Designing an antibody against a reverse transcriptase domain-containing protein

A tryptophan, set in a helix with phenylalanines close by, marks the site on our target, a reverse transcriptase domain-containing protein from Tetrapoda. Our binder is an antibody Fv.

Target: MLHMPSLDITTSTESPNEAASTGRRKAREFNFEKWNARITDLRKQVEELFEIKYAQAIKAKGPVSVPYPLFQSHVEDLYVEGLPEGIPFRRPSTYGIPRLERILLAKERIRFVIKK

Starting design: VH: QVQLQESGPGLVKPSETLSLTCTVSGGSIDLITYSWGWIRQPPGKGLEWIGSIFHGGYTLYNPSLKSRVTISVDTSKNQFSLKMNSMTAADTAVYYCARSPNYYFDDGPDNEDEEQPYWGQGTLVTVSS VL: QSALTQPPSVSGAPGQRVAISCTGSSANIGPGNNVHWYQQLPRTAPKLLIYGSDLRASGVPDRFSGSQSGTSASLVITGLQPEDEADYFCQSDLNGGAEAVFGTGTKVTVL

A model of the two together, with the target as the first chain:
Amino acid sequence: MLHMPSLDITTSTESPNEAASTGRRKAREFNFEKWNARITDLRKQVEELFEIKYAQAIKAKGPVSVPYPLFQSHVEDLYVEGLPEGIPFRRPSTYGIPRLERILLAKERIRFVIKK
Amino acid sequence: QVQLQESGPGLVKPSETLSLTCTVSGGSIDLITYSWGWIRQPPGKGLEWIGSIFHGGYTLYNPSLKSRVTISVDTSKNQFSLKMNSMTAADTAVYYCARSPNYYFDDGPDNEDEEQPYWGQGTLVTVSS
Amino acid sequence: QSALTQPPSVSGAPGQRVAISCTGSSANIGPGNNVHWYQQLPRTAPKLLIYGSDLRASGVPDRFSGSQSGTSASLVITGLQPEDEADYFCQSDLNGGAEAVFGTGTKVTVL
Repeated sequence: MLHMPSLDITTSTESPNEAASTGRRKAREFNFEKWNARITDLRKQVEELFEIKYAQAIKAKGPVSVPYPLFQSHVEDLYVEGLPEGIPFRRPSTYGIPRLERILLAKERIRFVIKK
Repeated sequence: QVQLQESGPGLVKPSETLSLTCTVSGGSIDLITYSWGWIRQPPGKGLEWIGSIFHGGYTLYNPSLKSRVTISVDTSKNQFSLKMNSMTAADTAVYYCARSPNYYFDDGPDNEDEEQPYWGQGTLVTVSS
Repeated sequence: QSALTQPPSVSGAPGQRVAISCTGSSANIGPGNNVHWYQQLPRTAPKLLIYGSDLRASGVPDRFSGSQSGTSASLVITGLQPEDEADYFCQSDLNGGAEAVFGTGTKVTVL
């Protein structure tokens, strides 16, 4: 099971309806800045992983951008092996945190297959 | 296949409160996997996100509307709702409910259809004196 | 929150290629975001064409394609057909999918 990022789930007990008549009130907020930093970092890591693995499969000298639409439309000839069970191959920006973490844990098994 | 259907009054008087409900069928309302939101479109104009409800019961609202919007969920009816206070003619629009993926807490296998945004058909709300 | 910028209109003859740009800032289009594209016919709800920046929704012809680079995204329609005449909107998702930022919309005219 993937670990949840550090999030205090119990913070949902506070009511926004208690705003003071003349002043600001503090509420427990979902920390979007922390979570956005986490998801952005993971998405970059998986994108780089895929670029490296794709470059290896086409025998390129360095990382090469993955042509995701070709992998969507040419599945018999272009596919990826070693992804965790149930994870479809797609652009990493379409993955959420749990999938990104599972992919990184499986990075050594990931291979791009290109048939001609 | 999930379906979303807006319901509520088509006519609201100025200064009164709009109350809309979105009924979800073909799937359960699920705050962990999804964010559930409201979007509107004034006639002949673009789309404006109003707000969403998601994991933990947290809500997030468009800052320009936050002072007069409340979104809530009733899991026993598989519904979520919009209340918008102090309606004016500028609030005349088609109102849509929508389901979007929650990328923070989605764990486990998903199919592609569950990761796509889904929209209701929309309901026109007219604010008329 | 700023809207994403799209050209107000583009046009093409049947069979031609048109492209629609969607320009944002690093705050709303980048590696941490994805971009969706919608087709909207008159007096109808938006219909999803592209999700995740470059994945076609079910039933969408392969003449529709999406891409994302830097702070911009693009929808390309090849083999333009009369039924493609519609409004097209981009949308980025923010805050883990809890927030949507929409583009200004582009009217496609088929000549």

The structures and effects on binding described here are all computational judgments, not measurements. Binder residues carry H: or L: for the heavy or light chain, and target residues have no prefix. Numbering runs sequentially along each chain and follows no antibody scheme.

At the start, H:Tyr104 and H:Phe105 in CDR-H3 lie against that tryptophan, Trp35, and nearby Phe30, while acidic binder residues pair with Arg90, Arg91 and Arg99. Each candidate is made from the current lead, the best design so far.

Does the candidate with H:p.Tyr104Phe and H:p.Asp110Glu bind more tightly than the starting design?

Prediction: Yes, more tightly, and it becomes the current lead. Without its hydroxyl, the ring at H:104 gives up a hydrogen bond to Asn36 but rests against Asn36 and Ile39 as well as Phe30, Phe32 and Trp35. H:Glu110 loses the salt bridge to Arg99, and the binder shifts. Phenylalanine may suit this greasy patch, though neither edit is tested alone.

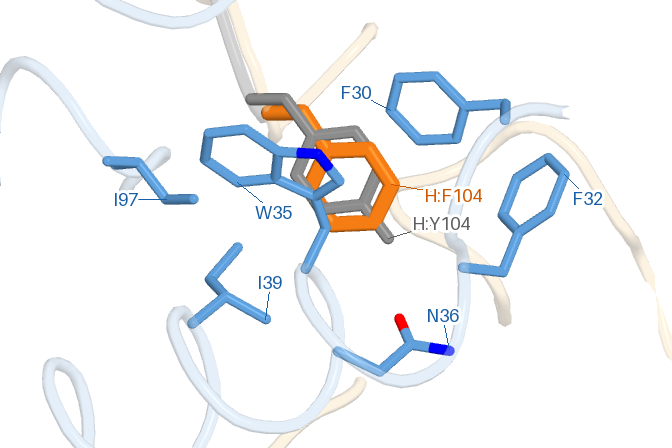
H:p.Tyr104Phe among Phe30, Phe32, Trp35 and Ile39, with the old side chain gray, the new one orange and target residues blue. Each close-up shows one of several predicted models, with close polar atoms joined by dashes; the text counts only contacts that most of the models share.

What do H:p.Gly57Leu, L:p.Asn34Thr and L:p.Asn95Ser do to the strength of the complex?

Prediction: They weaken it greatly. H:Gly57 has no lasting contact in the lead, but L:Asn34 hydrogen-bonds to the Ser93 backbone, and L:Asn95 bonds to Asn36 while touching Phe32. Shorter polar side chains might miss these partners, but the candidate cannot be placed reliably enough to tell.

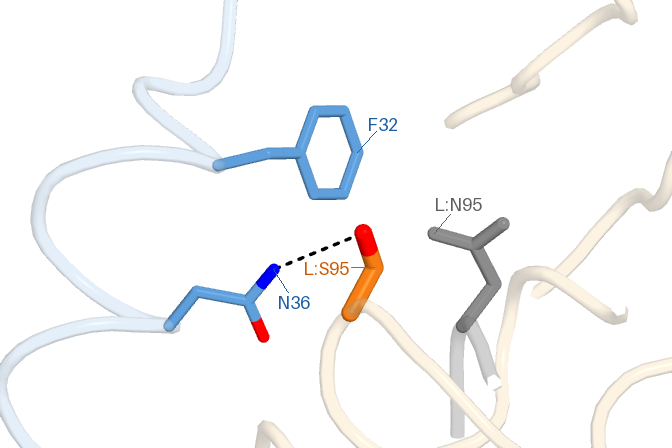
L:p.Asn95Ser beside Phe32 and Asn36.

What would you expect H:p.Leu60Arg, H:p.Glu112Tyr and L:p.Tyr51Ser to do to binding?

Prediction: Probably weaken it a great deal. H:Arg60 in CDR-H2 stays on Phe32 and adds a salt bridge to Glu33. However, Arg90 loses its bridge from H:Glu112 and its slight touch from the framework residue L:Tyr51, and CDR-L1 lets go of Arg43 and Lys44. The new charge pair apparently cannot repay these losses.

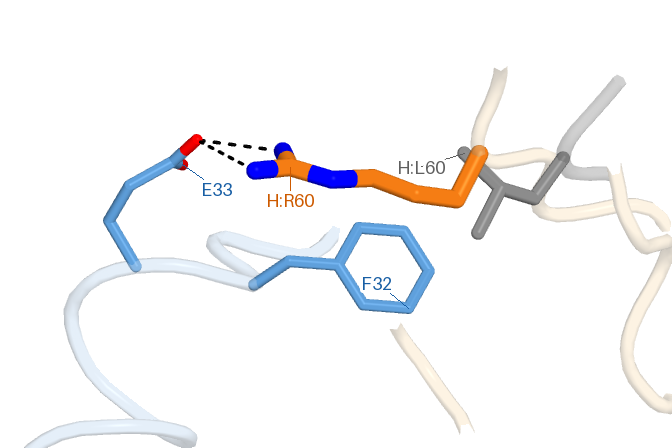
H:p.Leu60Arg with Phe32 and Glu33.

Suppose you could order the H:p.Asp106Tyr candidate. Would it bind better or worse than the current lead?

Prediction: Worse. This CDR-H3 aspartate only grazes Gly96, Pro98 and Arg99, and tyrosine likewise grazes Leu2 and Gly96 through Pro98. Elsewhere, H:Ile32 gains a contact with Met4. These small changes do not clearly explain the drop.

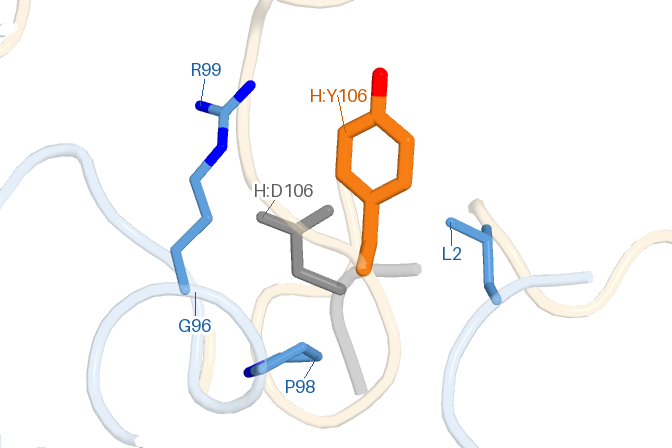
H:p.Asp106Tyr near Leu2, Gly96, Pro98 and Arg99.

Rank H:p.Glu115Gln against the current lead: which binds more strongly?

Prediction: Neither; they look equivalent, so the lead stays. Neutral glutamine rests against Arg90 but gives up glutamate's salt bridges to Arg90 and Arg99. As the binder moves, H:Tyr103 loses its backbone bond to Ile97, while H:Asp107 reaches Pro98 and the Arg99 backbone, perhaps compensating.

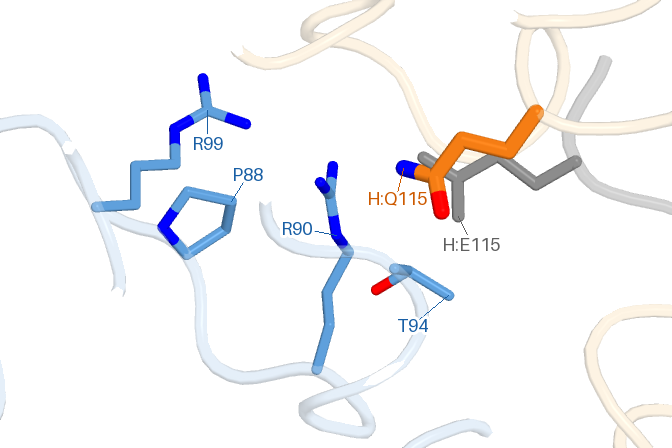
H:p.Glu115Gln with Arg90, Thr94 and Arg99.

Does the candidate with H:p.Phe104Gln and L:p.Leu55Gln bind more tightly than the current lead?

Prediction: No, about as tightly, and neither edit is kept. Of the broad surface that phenylalanine covers, H:Gln104 retains only Phe32. In CDR-L2, L:Gln55 keeps Gln72 and trades Arg90 for Arg91. New contacts in the shifted complex, including a backbone hydrogen bond from L:Gly96 to Asn36, may offset the missing ring.

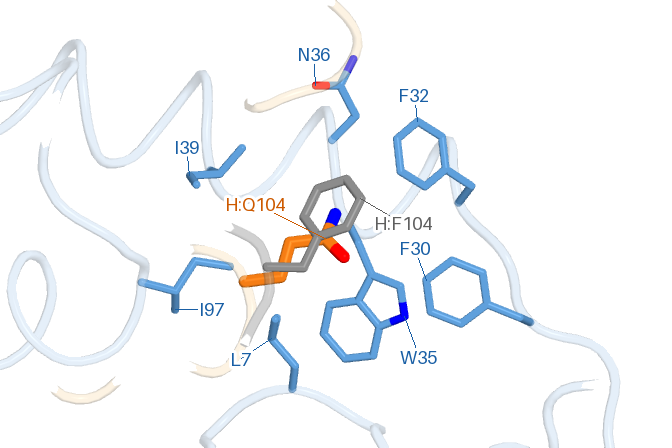
H:p.Phe104Gln among Phe30, Phe32, Trp35 and Asn36.

What do H:p.Ile32Val, H:p.Tyr103Phe and L:p.Asn34Tyr do to the complex?

Prediction: They weaken it severely, leaving no trustworthy arrangement. In the lead, H:Ile32 has no stable partner, H:Tyr103 lies along Thr94 to Gly96, and L:Asn34 holds Ser93. Phenylalanine could in principle preserve the backbone bond from H:103 to Ile97, but the three effects cannot be separated here.

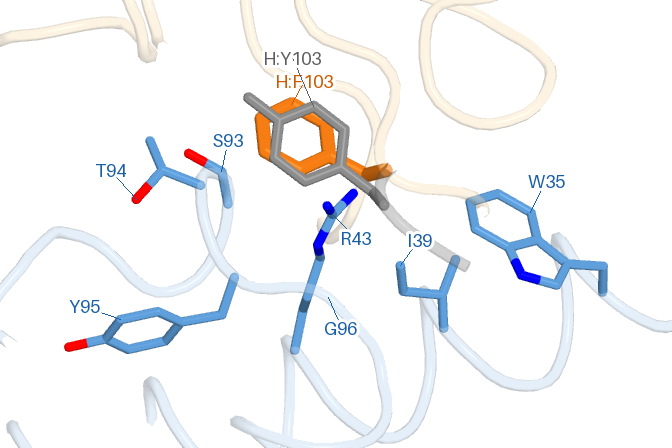
H:p.Tyr103Phe beside Thr94, Tyr95 and Gly96.

What, if anything, would you expect from H:p.Leu60Asn?

Prediction: Probably weaker binding. Asparagine still meets Phe32, but a polar amide is likely a poorer partner for that ring than leucine's hydrocarbon. The binder also moves, gaining some CDR-H3 contacts while parting H:Phe54 from Phe30 and breaking the bridge between H:Glu115 and Arg99.

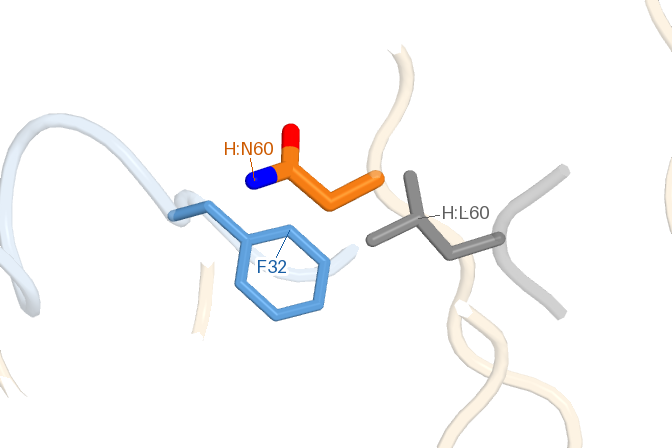
H:p.Leu60Asn next to Phe32.

Would a candidate carrying only L:p.Asn34Tyr bind better or worse than the current lead?

Prediction: Far worse, with no dependable placement on the target. The small CDR-L1 asparagine fits against Ser93 and bonds to its backbone, a geometry that a bulky ring probably cannot reproduce. This edit alone could account for the collapse of the earlier triple that contains it.

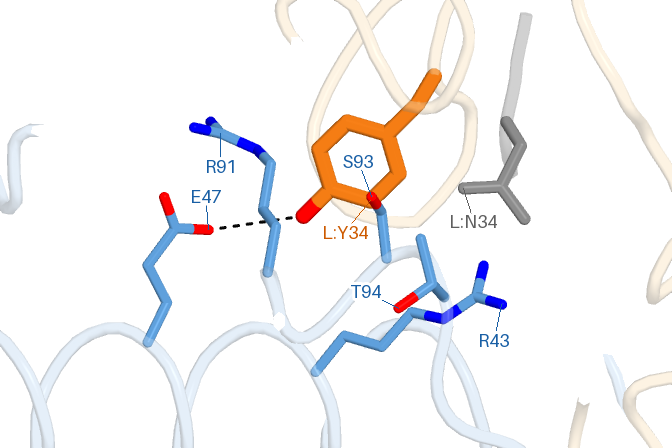
L:p.Asn34Tyr near Arg43, Ser93 and Thr94.

Which binds more strongly, the current lead or the candidate with H:p.Gly57Pro and L:p.Asp54Tyr?

Prediction: The lead. L:Tyr54 lies against Tyr68 and Arg91 but cannot make aspartate's salt bridge to that arginine. Neither residue at H:57 holds the target. The cost may come from the lost charge, from proline constraining CDR-H2, or from both.

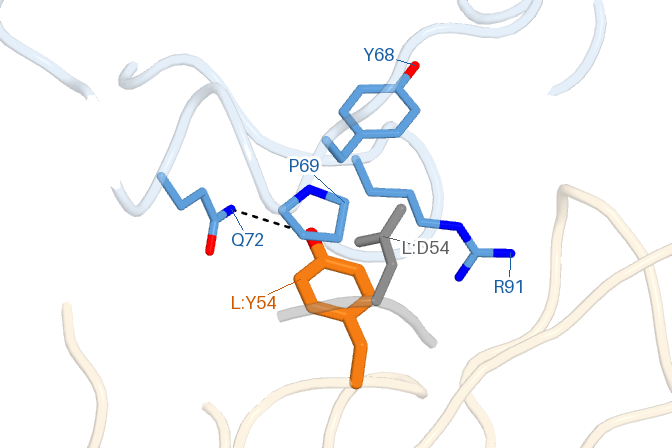
L:p.Asp54Tyr with Tyr68, Pro69 and Arg91.

Do H:p.Leu60Ile and L:p.Leu55Tyr make the binder hold more tightly?

Prediction: No, just as tightly, so the lead is unchanged. Isoleucine preserves the hydrophobic contact with Phe32. L:Tyr55 keeps Gln72, leaves Arg90, spreads over Tyr68, Pro69 and Arg91, and bonds to the Arg91 backbone. Meanwhile L:Pro31 slips off Lys44, so local gains need not improve the whole.

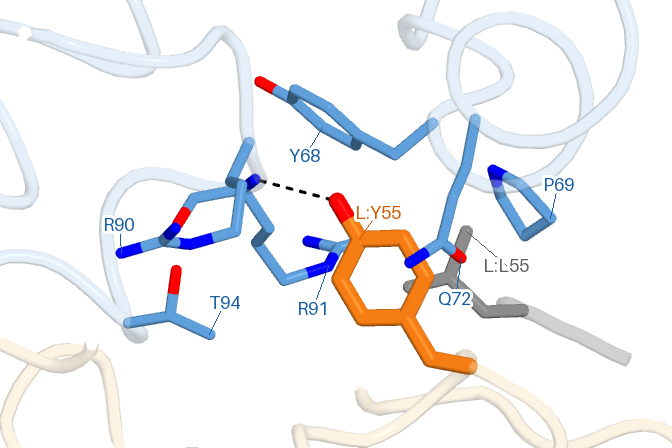
L:p.Leu55Tyr among Tyr68, Pro69, Gln72 and Arg91.

What does H:p.Thr33Ser do to the strength of the complex?

Prediction: It strengthens it, and this candidate becomes the current lead. Neither threonine nor serine at this CDR-H1 position keeps hold of the target. The binder resettles, bringing L:Ala98 onto Phe32, so removing the methyl group may act indirectly through the way the loops sit.

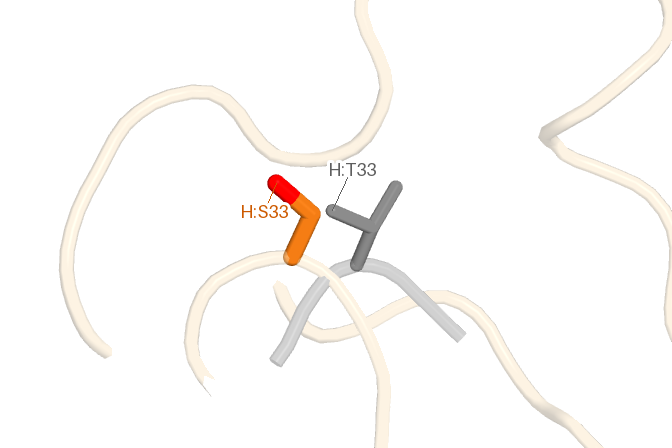
H:p.Thr33Ser, with no target residue near enough to draw.

What would you expect L:p.Gly32Ile to do to binding?

Prediction: Probably weaken it sharply. This CDR-L1 glycine hydrogen-bonds to Arg43 through its backbone, and with isoleucine no convincing complex emerges. A branched side chain may be hard to accommodate in the loop as it stands.

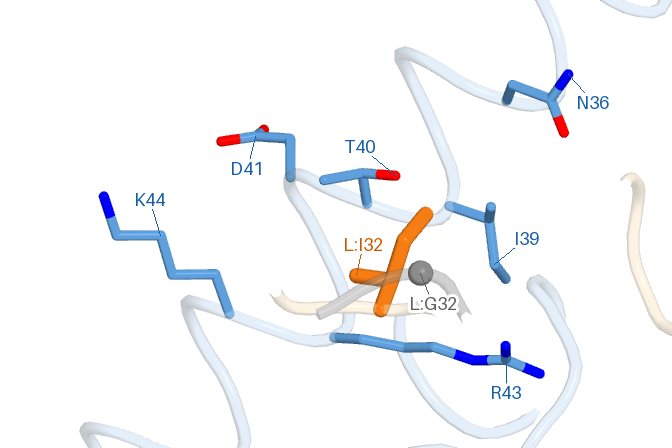
L:p.Gly32Ile overlaid on the earlier design's pose, near Thr40, Arg43 and Lys44.

If you ordered H:p.Asp106Glu, H:p.Pro109Val and L:p.Asn33Asp together, would binding be better or worse?

Prediction: Much worse, and the binder's position becomes uncertain. The original residues only brush the target: H:Asp106 at Gly96 through Pro98, H:Pro109 at Arg90 and Arg99, and L:Asn33 at Arg43 and Ser93. Such contacts explain little, although losing proline could loosen CDR-H3.

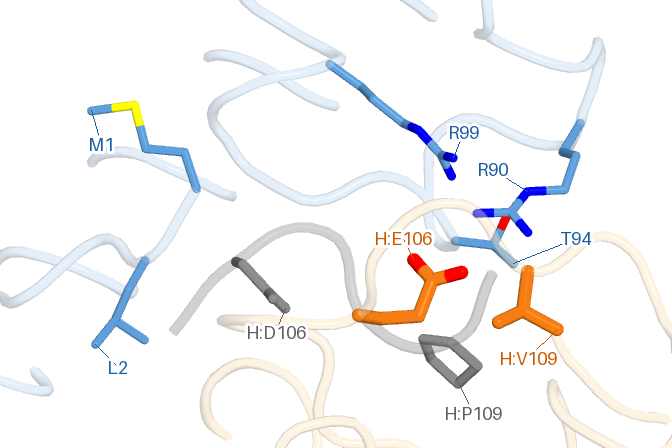
H:p.Asp106Glu and H:p.Pro109Val overlaid on the earlier design's pose, near Leu2, Arg90 and Arg99.

Rank the candidate with H:p.Tyr61Gln, L:p.Gly52Tyr and L:p.Leu55Val against the current lead: which is stronger?

Prediction: The lead, by a wide margin. L:Tyr52 meets Thr94, but glycine's backbone bond to Arg91 is gone. The shorter L:Val55 loses the contact that leucine now makes with Tyr68, and H:61 has no regular partner either way. Disturbing CDR-L2 is a plausible cause, though no edit is isolated.

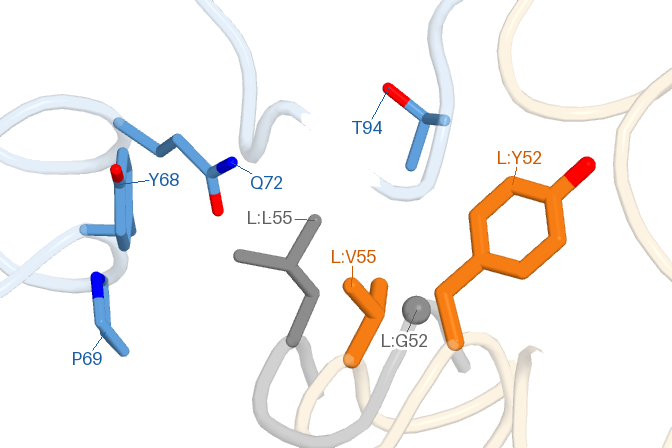
L:p.Gly52Tyr and L:p.Leu55Val with Tyr68, Gln72 and Thr94.

Does the candidate with H:p.Asp106Leu, L:p.Pro31Arg and L:p.Gly32Ile bind more tightly than the current lead?

Prediction: Yes, more tightly, and all three edits carry forward. Where proline touches Thr40 and Lys44, L:Arg31 instead reaches Glu47 to form a salt bridge. L:Ile32 takes over Thr40 and keeps the backbone bond to Arg43. H:Leu106 skims Gly96 through Pro98 as aspartate does, while in the shifted complex H:Asp107 pairs with Arg102 and H:Tyr58 meets Ile9. Recall how badly L:Ile32 fares alone. Replacing the adjacent proline may free the loop to accept it, but we cannot apportion the credit.

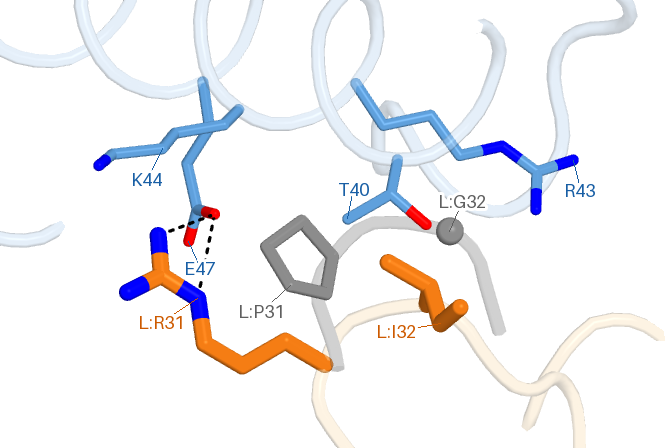
L:p.Pro31Arg and L:p.Gly32Ile beside Thr40, Arg43, Lys44 and Glu47.

What does H:p.Asp107Glu do to the strength of the complex?

Prediction: Nothing notable, and the lead stands. The longer acid stays against Pro98 and exchanges the Arg102 salt bridge for a backbone hydrogen bond to Arg99, apparently an even trade.

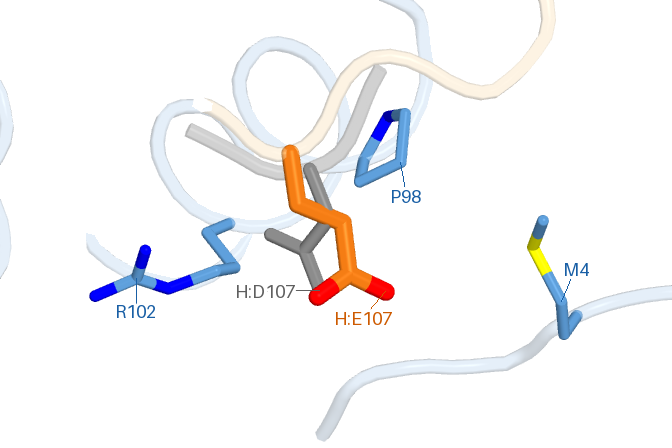
H:p.Asp107Glu with Met4, Pro98 and Arg102.

The best design overall therefore carries H:p.Thr33Ser, H:p.Tyr104Phe, H:p.Asp106Leu, H:p.Asp110Glu, L:p.Pro31Arg and L:p.Gly32Ile. It is predicted to bind far better than the start, through a confidently modelled interface.

Final design: VH: QVQLQESGPGLVKPSETLSLTCTVSGGSIDLISYSWGWIRQPPGKGLEWIGSIFHGGYTLYNPSLKSRVTISVDTSKNQFSLKMNSMTAADTAVYYCARSPNYFFLDGPENEDEEQPYWGQGTLVTVSS VL: QSALTQPPSVSGAPGQRVAISCTGSSANIGRINNVHWYQQLPRTAPKLLIYGSDLRASGVPDRFSGSQSGTSASLVITGLQPEDEADYFCQSDLNGGAEAVFGTGTKVTVL

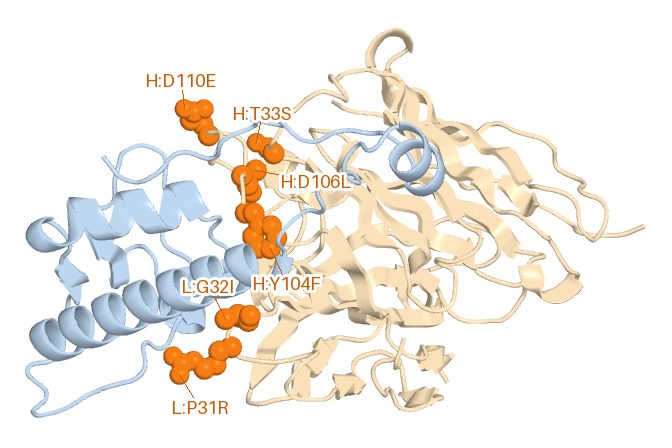
The whole final complex, with the target pale blue, the binder pale orange and side chains that differ from the start as orange spheres.

So what does this target want? The predictions favor a hydrophobic cover for Phe30, Phe32 and Trp35, supplied by rings at H:54, H:58, H:104 and H:105 and an aliphatic side chain at H:60, although glutamine at H:104 is tolerated in one combination. Beside this patch, the favored design lays H:Tyr103 along Thr94 and Gly96 and keeps small amides at L:34 and L:95 for Ser93 and Asn36.

Around the edge, the predictions favor complementary charges: an acid at L:54 for Arg91, and arginine at L:31 for Glu47, accompanied by isoleucine at L:32 and leucine at H:106. Acids at H:107 and H:115 also meet arginines, but their salt bridges appear exchangeable. Away from direct contact, serine is preferred to threonine at H:33.

They argue against tyrosine at L:34 or H:106, asparagine at H:60 and isoleucine at L:32 on its own, and, less certainly, against tyrosine at L:52 or L:54.